The target was a flavoprotein domain-containing protein from Micrococcales.

Target sequence: MRVTMVATGAVSAAHLPMYLSWLRRREAHGLERIVMTRSASQFVSPLSLRSIARVPVIQDDWESFSTADLHHVELGESSDVILVYPATVNYLMRVSLLAFDTPSVAAIATGECTTVLCPSLPPRIVAHPLYTAARQRIESVPRYRMVEPVAGESLASAAPGSVPPPLWELWPELEGMVTQP

Starting minibinder: HRYFEFDSYRSLRRYFKKMVKKWEEFIEDVAEDDDDDEEFLDDLEAAFKEFKKFRRQALREFREEYGDDDYDDD

This is the structural model for those sequences.
Amino acid sequence: MRVTMVATGAVSAAHLPMYLSWLRRREAHGLERIVMTRSASQFVSPLSLRSIARVPVIQDDWESFSTADLHHVELGESSDVILVYPATVNYLMRVSLLAFDTPSVAAIATGECTTVLCPSLPPRIVAHPLYTAARQRIESVPRYRMVEPVAGESLASAAPGSVPPPLWELWPELEGMVTQP
Amino acid sequence: HRYFEFDSYRSLRRYFKKMVKKWEEFIEDVAEDDDDDEEFLDDLEAAFKEFKKFRRQALREFREEYGDDDYDDD
């Protein structure tokens, strides 16, 4: 299974080195590259991700893709899964509306591989009608999968989940998502 | 602001405390593996230091934008 990870700018991106270190110790883990949005760099350094995961780390802009000799069509064709972890509300809106302003969204929109989106949300957004509409647009696309967020904290409230589940819980489930209709 | 998953300073601080504990437990697990992973463990420990620096910055920025929701008991 060939996986491209897209990291977007949310707090759980700061934990990626820990998760990627777990992943690297697995034989045949399947991670081939990491694409980082500009905002993701505010949460975690590209150097840390590259040092731990030992895969290419590419910025999510057209110039960086051109420099890496990577076309967004190739990204879709060379991946069995595009995993967006974490996926911000802004990123989800762009996917749901075909906002072709970055190569990663273009690859998701035009490719045929499975896309797994792991939302990282403000707690009050989960029930917002505009988020619900975006989720429904995404869920109407058979190759798109949304992963239910989990509680970001447990002591202050019984709020809905706001962060992705730990990668070591999610990663074993990815192959099943590729084979589901 | 960048920390939108969290609606209060206390909830962000609590989340970070939980994550620091998970990082520490994971680093312990890697260190207990008796193969020669010194370079990997060094890289992981450096990344943890970066995370802790990020945590301090994030809590400061959150407090400056939204105030400190820690309260004295009245």

All structures and changes in binding described here were computed rather than measured, and reflect how a predictive model judged each variant's interface.

## Variant 1: E5D+V30I

Applied to the starting design, the initial baseline, E5D+V30I was predicted to be deleterious. In the binder's N-terminal loop, E5 had hydrogen-bonded to target S120 and the backbone of target V11, whereas the shorter aspartate kept only the S120 bond. In helix 1, I30 made fuller contact with target R25 than valine had. Lost reach at position 5 was the likelier cause, although the substitutions were not separated.

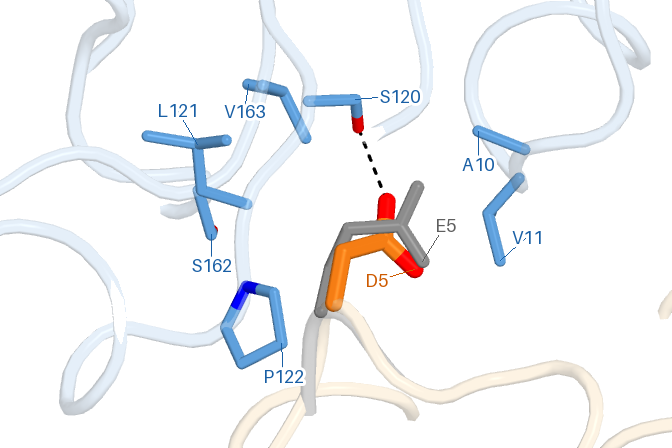
E5D near target A10, V11, S120 and their neighbors, with the old side chain gray, the new one orange and target residues blue. In every panel, a dashed line is a polar contact in that particular model; a bond that most other predictions lack is treated as absent in the text.

## Variant 2: F16L

F16L was predicted to be neutral. In helix 1, F16 had rested against target V11, which the smaller leucine only grazed, suggesting that this contact contributed little. Neutral and unfavorable variants were not carried forward.

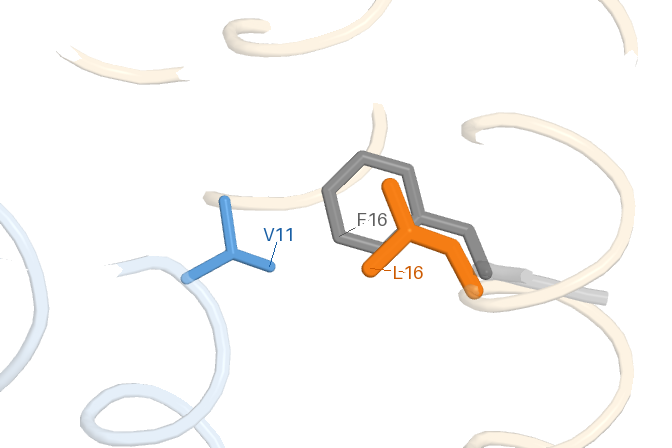
F16L beside target V11.

## Variant 3: D33E

D33E produced no appreciable predicted change. Either acid at this loop position formed a salt bridge with target R25, so the extra methylene appeared to be accommodated. A separate bridge, from binder E39 to target R54, disappeared without evident cost.

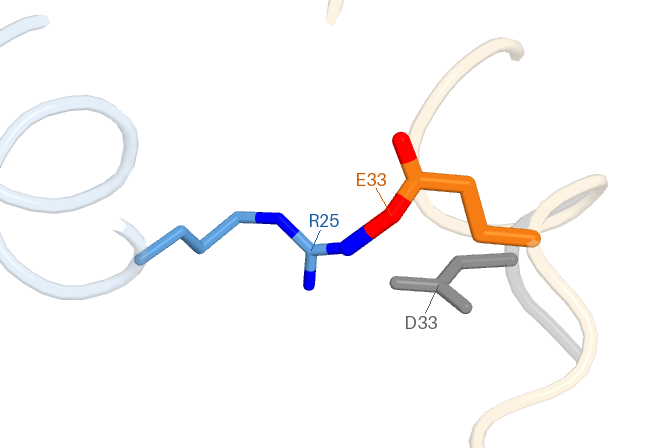
D33E beside target R25.

## Variant 4: E39A+E50D

The helix 2 pair E39A+E50D was predicted to be harmless. Alanine removed the salt bridge to target R54, and aspartate gave up the hydrogen bonds from E50 to target S45 and S48. Such polar interactions compete with water, which may explain their small net value.

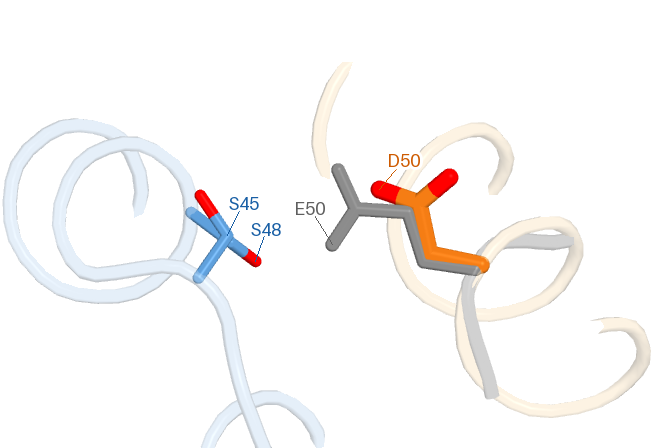
E50D with target S45 and S48.

## Variant 5: K18R

K18R left predicted binding essentially unchanged. The helix 1 lysine had only brushed target E153, while arginine formed a salt bridge with it. The cost of ordering and desolvating a long side chain may have offset the new attraction.

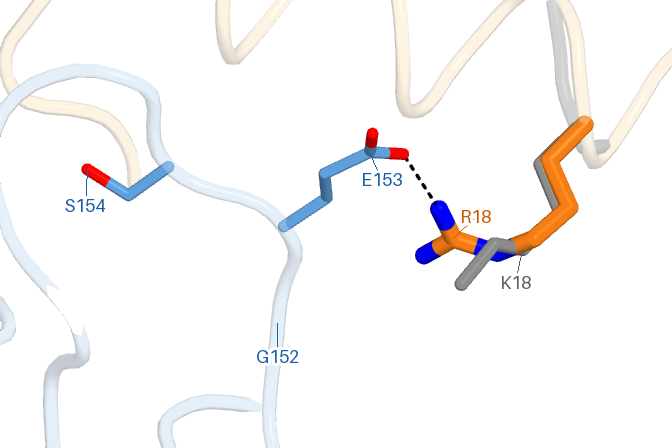
K18R near target G152, E153 and S154.

## Variant 6: R2K

R2K was computed to be neutral. In the N-terminal loop, arginine had lain against target Q42 and F43, and lysine retained only F43. The Q42 contact therefore seemed dispensable.

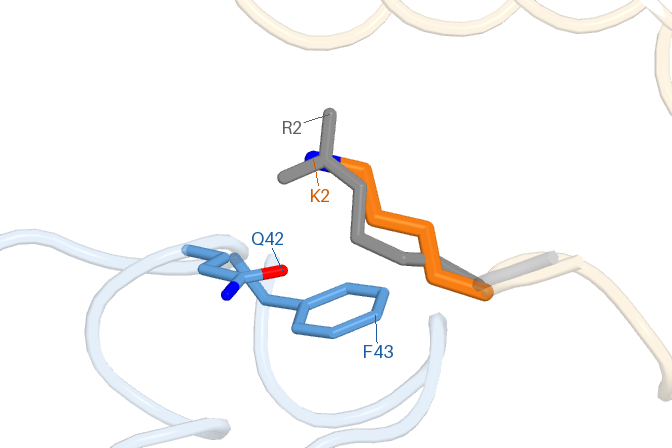
R2K with target Q42 and F43.

## Variant 7: R2K+D35A

R2K+D35A gave neither a predicted gain nor a loss. Lysine again kept only target F43, and loop position 35 had no stable target partner before or after. Binder D34 gained a salt bridge to target R25, and contact with target L121 passed from binder E5 to F4, with no apparent net effect.

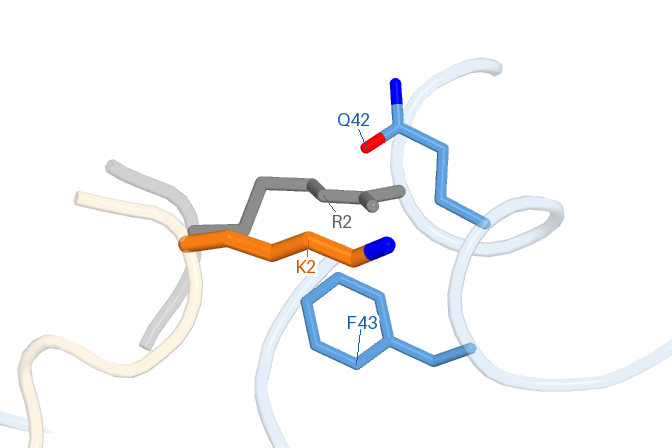
The R2K substitution of this pair, beside target Q42 and F43.

## Variant 8: M19Q

In helix 1, M19Q was predicted to be harmless. Glutamine lay against target H15 as methionine had. Both side chains are flexible and of similar length, so the position appeared to tolerate polarity when shape was roughly conserved.

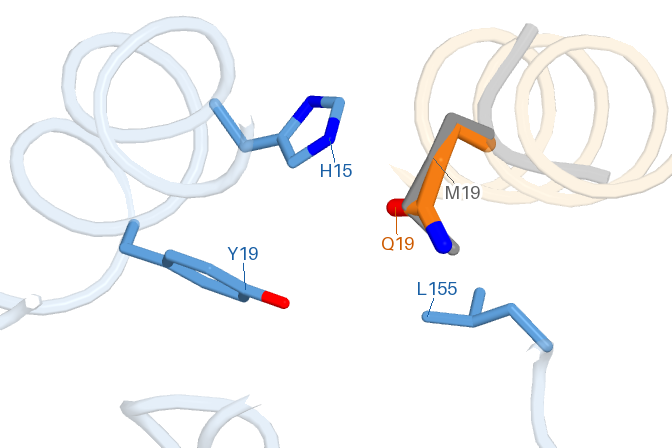
M19Q among target H15, Y19 and L155.

## Variant 9: M19L

M19L caused a large predicted loss. The binder could no longer be placed reliably on the target, so no new contacts were available to explain the result. Since methionine and glutamine both fitted against target H15, leucine's shorter, bulkier branched shape was a plausible cause.

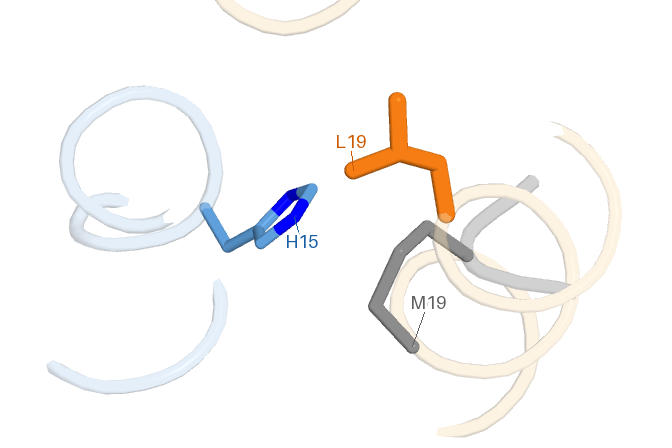
M19L near target H15, with the variant superimposed on the baseline pose.

## Variant 10: F16V+M19L

F16V+M19L was predicted to be strongly deleterious. The original residues had touched target V11 and H15, respectively, but the variant's binding mode was uncertain. M19L alone had been enough for a large loss, so the effect of F16V could not be judged.

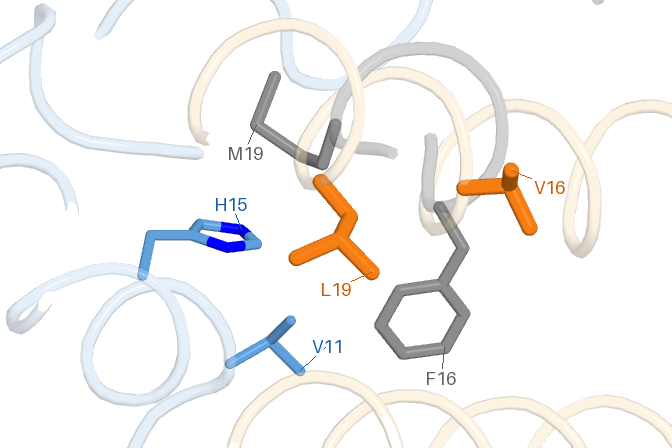
F16V+M19L near target V11 and H15, with the variant overlaid on the baseline pose.

## Variant 11: W23I+E50T

W23I+E50T was computed to be unfavorable. The broad indole of W23, in helix 1, had spanned target H15, P17 and M18. Isoleucine reached only M18, which in turn lost contact with binder K22 and F26. T50 lacked the hydrogen bonds to target S45 and S48, but their removal had been tolerated in variant 4, making the missing tryptophan the more probable cause.

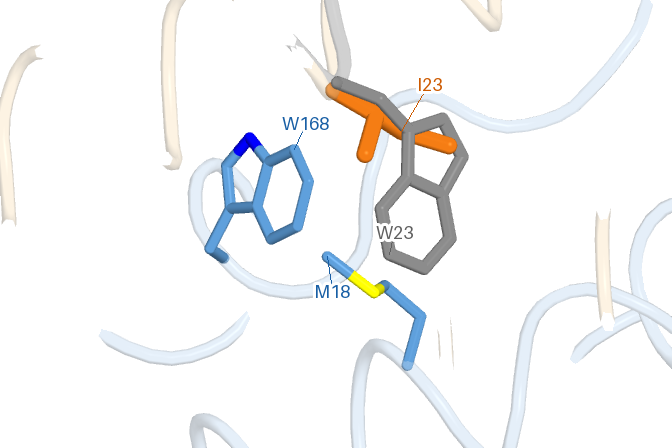
W23I near target M18 and W168, with the old binder superimposed on the new pose.

## Variant 12: E5I

A large predicted loss followed from E5I. Isoleucine touched target L121 and P122, but its side chain could not hydrogen-bond to target S120 or the V11 backbone, and binder F4 lost contact with target T88. Together with variant 1, this suggested that anchoring the loop required both glutamate's polar end and its length.

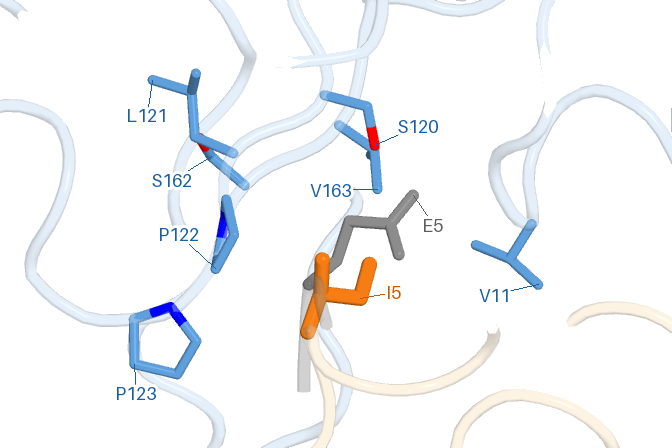
E5I with nearby target residues, including V11, S120, L121 and P122.

## Variant 13: D43L+F51W

D43L+F51W was predicted to be beneficial and became the baseline. In helix 2, L43 exchanged a salt bridge with target R54 for contact with target S51, and binder E39 also lost its bridge to R54. Binder W51 preserved phenylalanine's contacts with target A14 and H15 and added a hydrogen bond to H15, as an indole NH allows. Either substitution, or both, could have produced the gain.

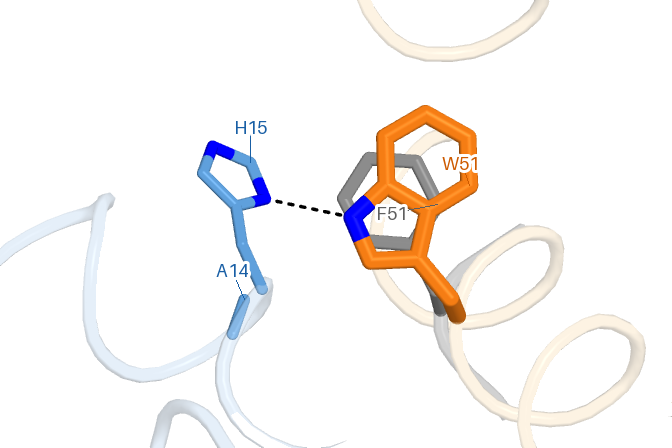
F51W beside target A14 and H15.

## Variant 14: F26E

F26E brought a predicted gain and joined D43L+F51W in the baseline. Like phenylalanine, the helix 1 glutamate lay against target M18, S21 and W22, but it also hydrogen-bonded to S21 and the W22 backbone and formed a salt bridge with target R25. Binder L44 additionally came into contact with target S21 and I52. Glutamate probably suited this mixed surface because its methylenes maintained packing while its carboxylate engaged polar groups.

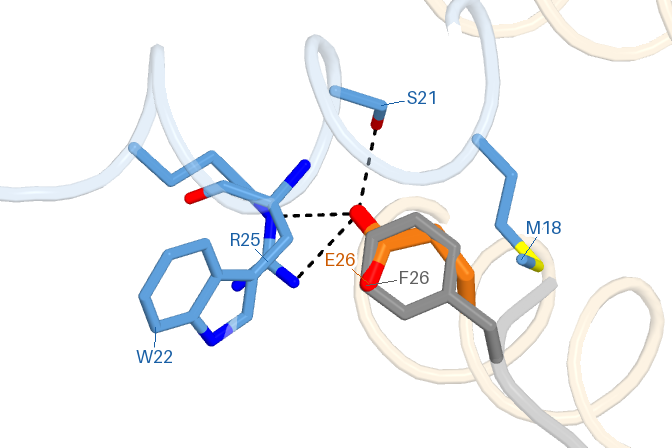
F26E among target M18, S21, W22 and R25.

## Variant 15: K22A+E38L

Against the updated baseline, K22A+E38L was predicted to be neutral and was not retained. In helix 1, alanine still touched target M18 and W168, implying that lysine's charged end added little. Position 38, in helix 2, made no persistent contact with the target in either form.

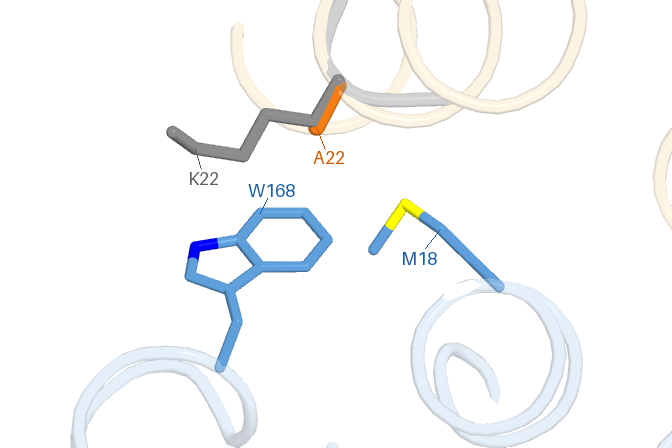
K22A beside target M18 and W168.

## Variant 16: Y15M

Y15M was computed to be highly unfavorable. The helix 1 tyrosine had nestled against target V11, H15 and V163 and hydrogen-bonded to H15. Methionine touched target H15 and A158 without that bond, and binder E5 lost its hold on target S162 and V163. Tyrosine thus appeared both to engage the target and to support the adjacent binder loop.

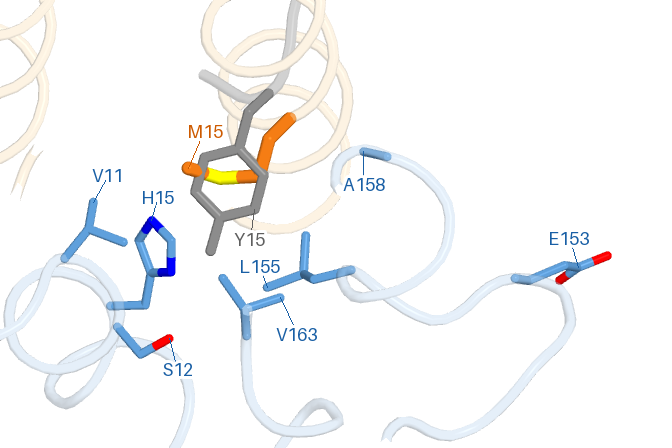
Y15M with surrounding target residues, including V11, H15, A158 and V163.

## Variant 17: E5I+E26Y

E5I+E26Y was predicted to be very harmful. I5 touched target L121 and P122 but forfeited the hydrogen bonds to target V11, S120 and S162. Y26 kept hydrogen bonds to target S21 and W22 and reached target W168, but lacked the salt bridge to target R25. The earlier result for E5I suggested that it could account for the loss, leaving the effect of E26Y unresolved.

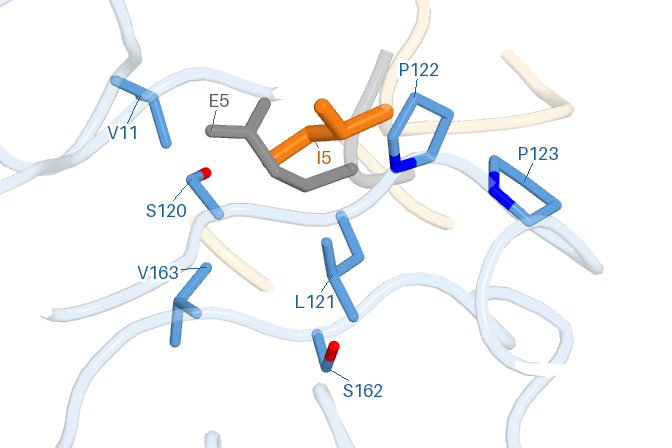
The E5I substitution of this pair, near target V11, S120, L121, P122 and S162.

## The resulting design and the target's preferences

The best design was F26E+D43L+F51W, which showed a large predicted gain over the start and a confidently modelled interface.

Final sequence: HRYFEFDSYRSLRRYFKKMVKKWEEEIEDVAEDDDDDEEFLDLLEAAFKEWKKFRRQALREFREEYGDDDYDDD

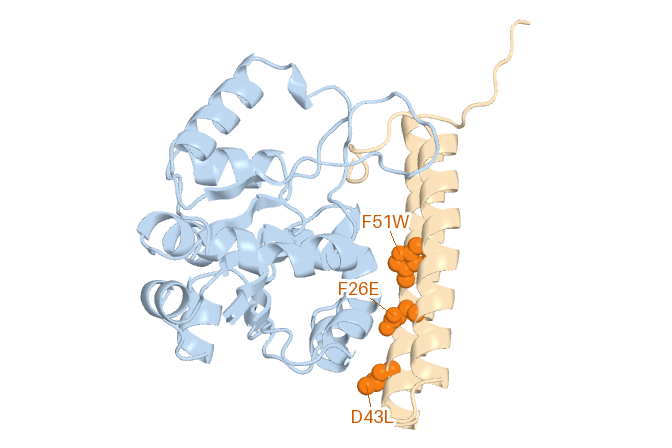
The whole final complex, with the target pale blue, the binder pale orange and the F26E, D43L and F51W side chains as orange spheres.

The predictions favored side chains that combined close packing with hydrogen bonding. On the binder, these were a glutamate at position 5, long enough to reach both target S120 and the V11 backbone, a tyrosine at 15 against target V11 and H15, and a glutamate at 26 facing target S21, W22 and R25. Position 19 suited a long, flexible residue such as methionine or glutamine. Paired substitutions gave less direct support for tryptophan at 23, over target P17 and M18, and for leucine at 43 together with tryptophan at 51.

The predictions argued against a shorter or nonpolar residue at binder position 5, methionine at 15, leucine at 19 and probably a smaller residue at 23. Salt bridges to target R54 and E153 and hydrogen bonds to target S45 and S48 appeared to matter little, so an interaction's predicted value depended on where it lay as well as on its chemistry.